Minibinder design against a Terrabacteria oxidoreductase

The target was an oxidoreductase from the Terrabacteria group.

Target sequence: MNAQPLPEPQDRPARLTVGVVGAGRVGPALAASLRLAGHRPVAASGVSDASVRRAAALLPEVPIVPPSEVLARAELVLLTVPDDALPELIAGLTETGAVRPGQLLVHTSGRYGVSVLEPALRAGALPLALHPVMTFTGTSVDVQRLAGCSFGVTAPEELRLAAEALVIEMGGEPEWIAEESRPLYHAALAIGANHLTTLVAQSLELLRASGVEAPDRMLGPSSAPRWTTRCAAATPR

Starting binder: MNERLLAYRLGALYQKYKGKDMNAKTYDALFKDLRGIAKLHFPDPESKKVFRKMADAAVEKTGNPLAKKYYEKNLGDYYN

Modelled complex:
Amino acid sequence: MNAQPLPEPQDRPARLTVGVVGAGRVGPALAASLRLAGHRPVAASGVSDASVRRAAALLPEVPIVPPSEVLARAELVLLTVPDDALPELIAGLTETGAVRPGQLLVHTSGRYGVSVLEPALRAGALPLALHPVMTFTGTSVDVQRLAGCSFGVTAPEELRLAAEALVIEMGGEPEWIAEESRPLYHAALAIGANHLTTLVAQSLELLRASGVEAPDRMLGPSSAPRWTTRCAAATPR
Amino acid sequence: MNERLLAYRLGALYQKYKGKDMNAKTYDALFKDLRGIAKLHFPDPESKKVFRKMADAAVEKTGNPLAKKYYEKNLGDYYN
Repeated sequence: MNAQPLPEPQDRPARLTVGVVGAGRVGPALAASLRLAGHRPVAASGVSDASVRRAAALLPEVPIVPPSEVLARAELVLLTVPDDALPELIAGLTETGAVRPGQLLVHTSGRYGVSVLEPALRAGALPLALHPVMTFTGTSVDVQRLAGCSFGVTAPEELRLAAEALVIEMGGEPEWIAEESRPLYHAALAIGANHLTTLVAQSLELLRASGVEAPDRMLGPSSAPRWTTRCAAATPR
Repeated sequence: MNERLLAYRLGALYQKYKGKDMNAKTYDALFKDLRGIAKLHFPDPESKKVFRKMADAAVEKTGNPLAKKYYEKNLGDYYN
């Protein structure tokens, strides 16, 4: 039905042009999932041969250009660089004037909320933190795995609707993480990953000590599928 | 600001609420979302007047007292 009683708006939302800065294992897969929702990838950046091959495979016919050119072409930019590189990238893009007012800038770190993008916010950008809780292979399998994947979402209140819509369009399920909760969220993911690995190792050791001959069969399905399939606890790439 | 982003957000609003029962809870949530859209895209006094004129007309066309109630609750002070 209609959201408003005015002469009806278009029945589906406008589509956005999409850019990827950092063609690691995460960015190209997210952009490909947004393409399946009707958005249009227009540019990607990457420095390694592996990044270029990955972008070519997942985003055919999308040109590889420098990061500033990605921002020049796209309305929505995925900033999918390693956590350690994100603050310097934002500072550099902002200082060179590459950030455009009204541009959606999305990072996928589990470590940061949106405060890491504050320099870009002051330049008029619209920051989102959309963290897919899964392990990426860097292949087209990732696009299918995004279906049902939990995303840790942090956004300014006025952008909550857009943040949730993007996650839903990628097939994910949004989980709201308050800005101040990001450190605890990140620690919980790291502790969960380490605890599960340690628990499996300790359980196998205890079962072997008790004389059980094939203990890994007793733990495999309940432990491995959650860890290795979807919404794994480990930090996404 | 960015007209394509505004169109995207209005479309997302429509998609989120289409098919829902339009009760008090739903209208309250809808107009909170709409306030977020207005705050970003219609922030100065002149643009607020434009938005208000269109939103007032849309709410009146519903003929629904709940729509008017929660519109005023969530957006009434935004226009000041």

All structures and binding effects described here came from computational prediction, and none was measured in a laboratory.

The first variant was Tyr8Arg+Asp33Thr. Binder Tyr8 lay against target Leu16, His39, Ala165 and Leu166 and hydrogen-bonded to Glu169, while binder Asp33 touched target Leu161. The variant's predicted affinity trailed that of the starting design. No reliable bound structure emerged; losing the aromatic ring may have hurt, but neither mutation was tested alone.

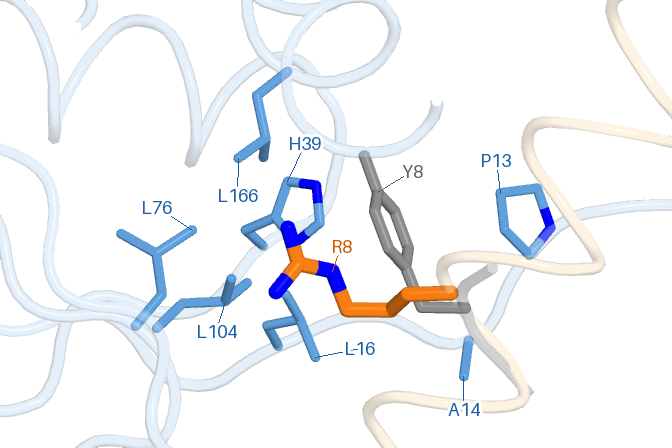
Tyr8Arg is overlaid on the earlier pose, with the old side chain gray, the new one orange, and target residues including Leu16, His39 and Leu166 blue. Here and below, any dashes link polar atoms that lie close in one sampled model; a bond that most other predictions lack is treated as absent in the text.

Ala12Leu enlarged a binder residue that rested on target Leu161. With the starting design as the baseline, it lowered computed affinity. The binder could not be placed with confidence, perhaps because leucine crowded a close approach to the target helix.

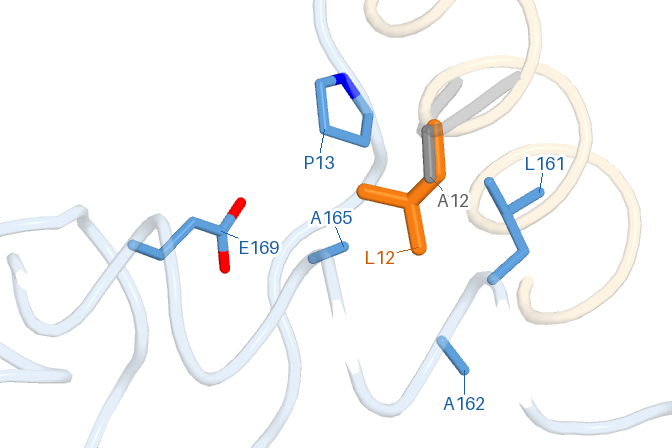
Ala12Leu is overlaid on the earlier pose beside target Leu161, Ala162 and Ala165.

Lys16Glu reversed a binder charge that touched target Leu161 and formed a salt bridge with Glu164. With this mutation, binding was expected to be poorer. The pose was uncertain, but repulsion between the two glutamates was a plausible cause.

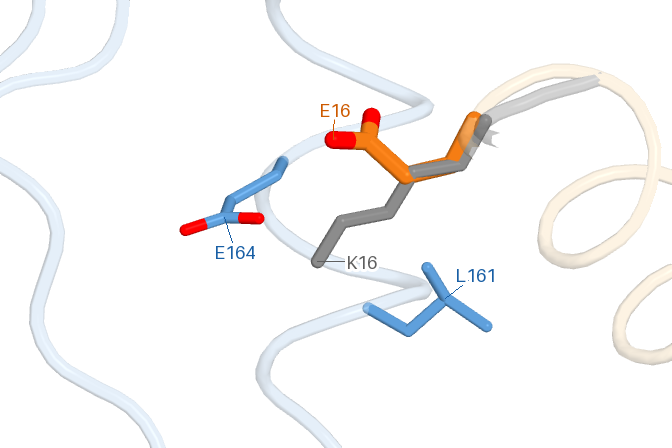
Lys16Glu is superimposed on the earlier pose with target Leu161 and Glu164.

Gly19Tyr+Lys61Leu changed a loop and the third helix of the binder, at positions with no lasting target contact. Its modelled affinity fell short of the starting design's. No dependable pose resulted, and the earlier contacts offered no explanation.

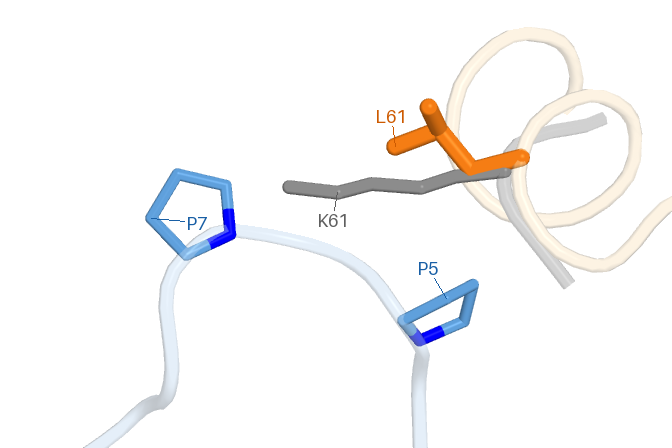
Lys61Leu is overlaid on the earlier pose near target Pro5 and Pro7.

Tyr8Ile+Gln15His replaced the binder's ring against target His39 and Glu169, along with a glutamine that grazed target Asp11. Relative to the start, the pair reduced predicted affinity. The binding mode was unresolved. Isoleucine, like arginine, may have been a poor substitute for a flat ring, though the second mutation could have contributed.

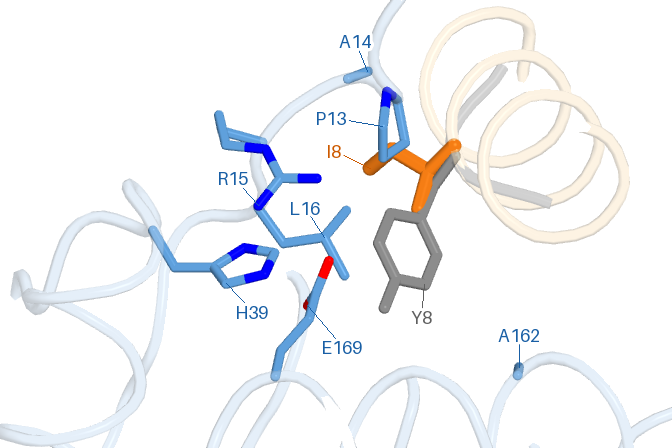
Tyr8Ile is superimposed on the earlier pose among target Leu16, His39 and Glu169.

Lys61Asn altered only the binder's third-helix lysine, which had no consistent partner on the target. Binding was predicted to be weaker with this change. The model settled on no clear pose, and contacts did not account for the loss.

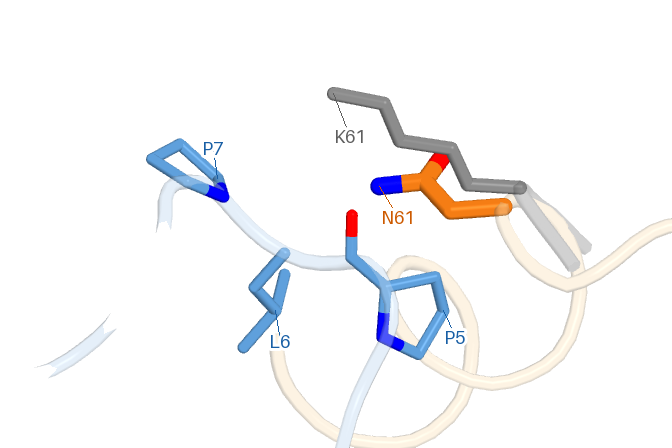
Lys61Asn is overlaid on the earlier pose near target Pro5, Leu6 and Pro7.

Arg4Lys replaced a binder arginine that formed a salt bridge with target Glu75 and a hydrogen bond to the backbone of target Arg15. The predicted affinity it conferred exceeded that of the starting design. Lysine kept both interactions, and binder Met1 gained a contact with target Gln103. The slimmer cation may have fitted more easily beside the glutamate. This became the best design so far.

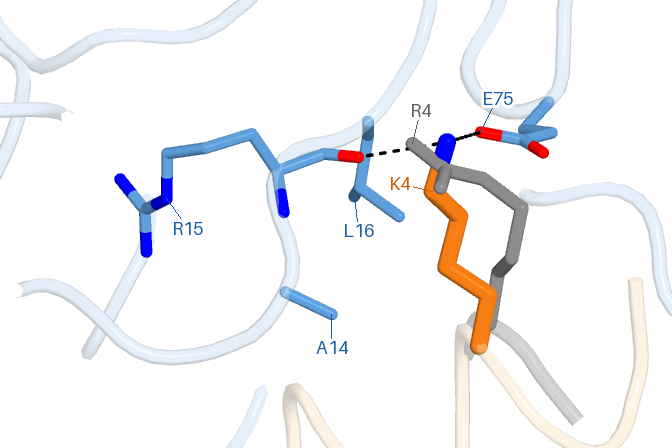
Arg4Lys is shown with target Arg15 and Glu75.

Arg9Gln+Asn64Asp came next. Binder Arg9 hydrogen-bonded to the backbone of target Glu158, while Asn64, in a binder loop, had no stable target contact. Against the best design so far, the pair raised computed affinity greatly. Gln9 kept the backbone bond, and Asp64 remained unengaged. Binder Tyr8 added contact with target Ala162 and a hydrogen bond to the Leu166 backbone, while binder Lys16 lost touch with target Leu161. Better seating of the tyrosine may explain the gain, which could not be assigned to either mutation. Both were carried forward.

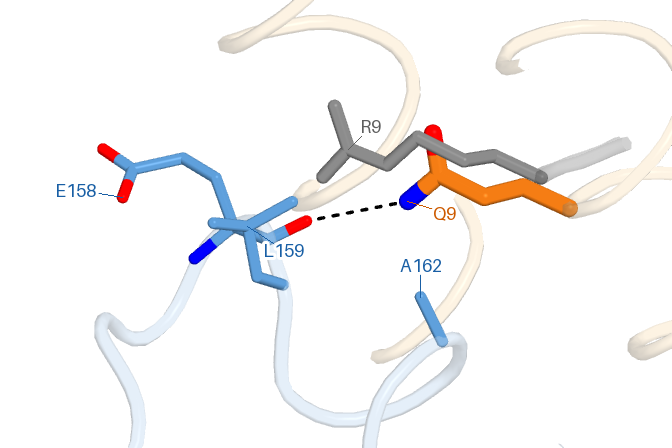
Arg9Gln is shown beside target Glu158, Leu159 and Ala162.

Tyr8Phe removed the binder hydroxyl that bonded to target Glu169 and the Leu166 backbone. Binding was expected to be comparable without it. The pose shifted, yet the ring still lay against target His39, Ala162, Ala165, Leu166 and Glu169. Ring packing probably mattered more than the hydroxyl, although a new bond from binder Asn2 to the backbone of target Gly102 may have compensated. Tyrosine was retained.

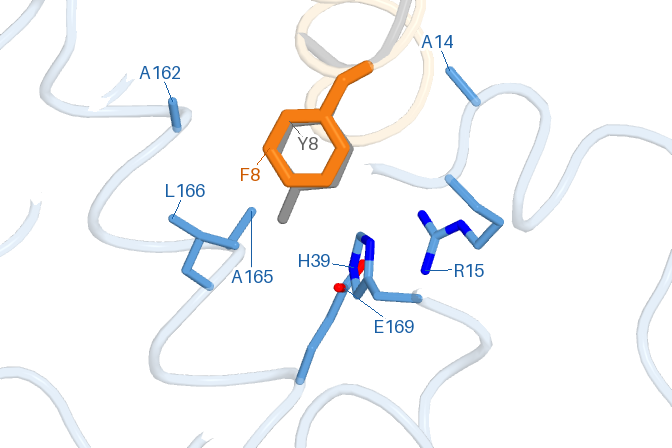
Tyr8Phe is shown among target His39, Ala165, Leu166 and Glu169.

Leu5Trp+Lys16Asn changed the binder leucine touching target Leu104 and the lysine paired with target Glu164. Its predicted affinity fell far below that of the best design so far. In a shifted pose, Trp5 spread across target Leu16, Leu104, Leu126, Leu159 and Ala162, while binder Asn16 touched target Leu161 and made no salt bridge. Despite its wider contacts, tryptophan may have displaced the helix, or the lost charge pair may have been costly.

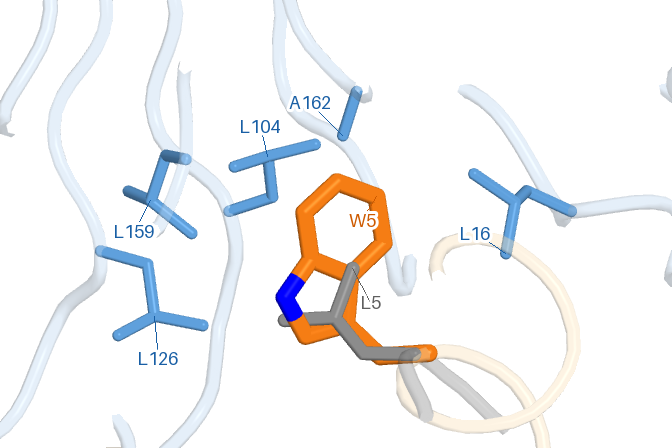
Leu5Trp is shown with target Leu16, Leu104, Leu126, Leu159 and Ala162.

Lys4His replaced the binder lysine that engaged target Glu75 and the Arg15 backbone. It left modelled affinity about level with the best design so far. Histidine traded the salt bridge and backbone bond for a hydrogen bond to Glu75, and in the altered pose binder Asn2 bonded to the backbone of target Gly102. These exchanges may have balanced out. Lysine stayed.

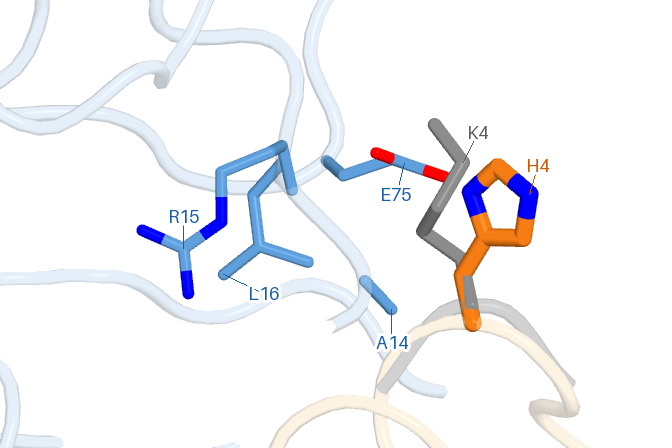
Lys4His is shown beside target Arg15 and Glu75.

Met1His changed the binder's first residue, which leaned on target Glu75. With this mutation, binding was predicted to be similar. Histidine found no regular partner, while the pose moved and binder Asn2 again bonded to target Gly102. The methionine contact seemed dispensable, but the mutation was not adopted.

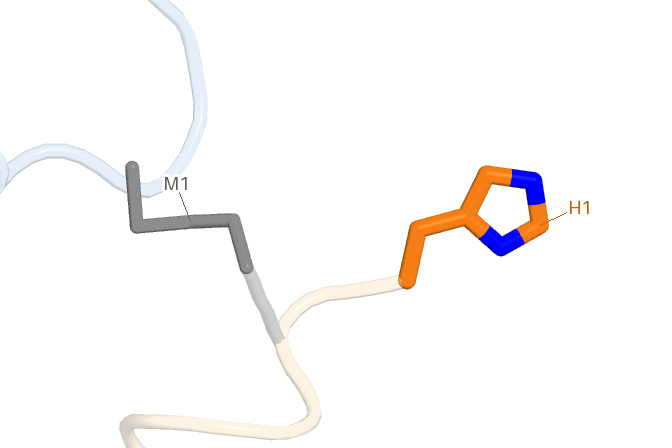
Met1His is shown with the old binder laid onto the new pose and no target residue near enough to draw.

Leu40Arg put a charge in the binder's second helix, where leucine met target Leu126, Glu158 and Leu159. Its computed affinity trailed that of the best design so far. Arginine kept the first two contacts but lost Leu159, and binder Leu5 parted from target Leu104. This leucine-rich patch apparently suited a nonpolar side chain, despite the nearby glutamate.

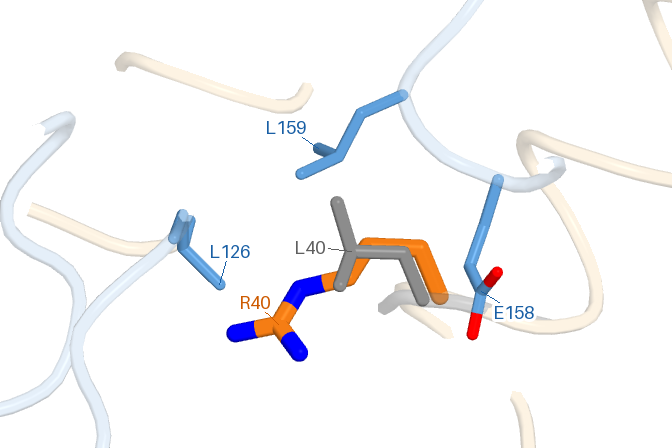
Leu40Arg is shown against target Leu126, Glu158 and Leu159.

Leu5Tyr+Lys16Ser again replaced the binder's partners for target Leu104 and Glu164. Compared with the best design so far, it sharply lowered predicted affinity. No trustworthy pose was found. As before, aromatic bulk at position 5 came together with loss of charge at position 16, so either or both could have been responsible.

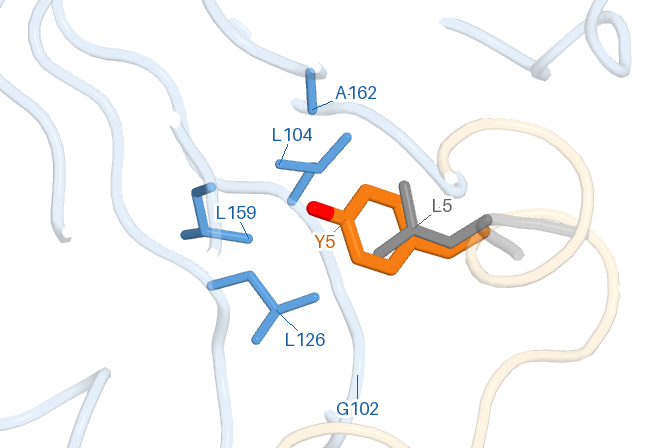
Leu5Tyr is shown with target Leu104, Leu126 and Leu159.

Asn2Ser+Ala12Ile changed a binder asparagine that only brushed target Gly102 and the alanine on target Leu161. Binding was expected to be poorer with this pair. Ser2 held no contact, while Ile12 reached target Pro13, Leu161 and Ala165. Although contacts appeared elsewhere, binder Tyr8 lost target Ala165 and its bond to the Leu166 backbone. Together with Ala12Leu, this suggested that bulk at position 12 disturbed the fit.

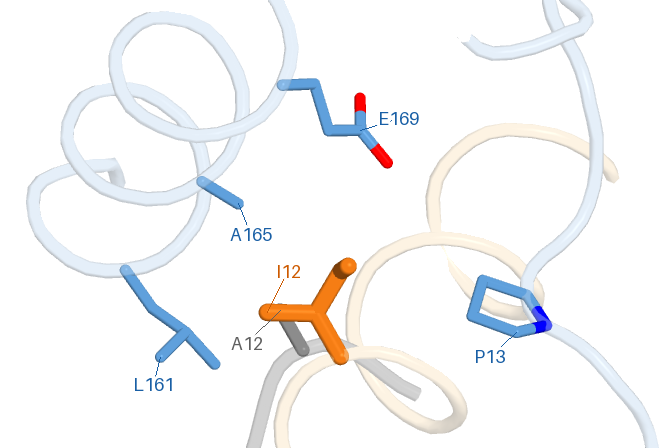
Ala12Ile is shown among target Pro13, Leu161, Ala165 and Glu169.

The best design overall was Arg4Lys+Arg9Gln+Asn64Asp, with a confidently modelled interface and far better predicted binding than the start.

Final binder: MNEKLLAYQLGALYQKYKGKDMNAKTYDALFKDLRGIAKLHFPDPESKKVFRKMADAAVEKTGDPLAKKYYEKNLGDYYN

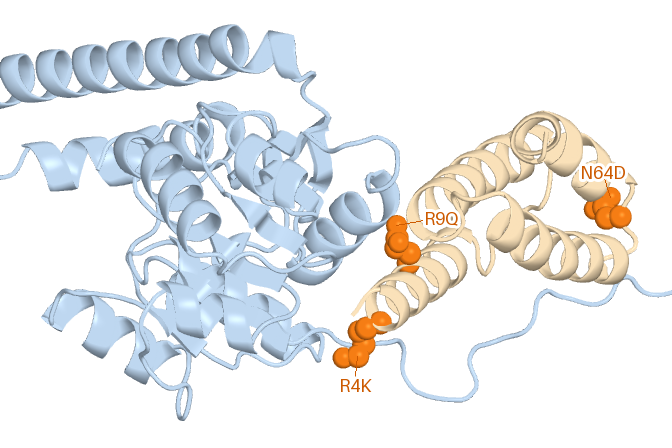
The final complex is shown with the target pale blue, the binder pale orange and the side chains that differ from the start as orange spheres.

Overall, the predictions favored an interface carried by the binder's first helix, with support from the second. They preferred an aromatic ring, tyrosine or phenylalanine, at binder position 8 against target His39 and Leu166, and a small alanine at position 12 against target Leu161. Lysine or histidine suited position 4, opposite target Glu75, and leucine suited position 40, on target Leu126 and Leu159. Binder Gln9, bonded to the backbone of target Glu158, was favored together with binder Asp64. The best design also kept Leu5 on target Leu104 and its own Lys16 paired with target Glu164.

The predictions argued against bulk at binder position 12, a negative charge at 16, arginine at 40, and large aromatics at 5 combined with a neutral residue at 16. Both variants that replaced binder Lys61 also lost predicted affinity, so a position without target contacts was not necessarily free to change.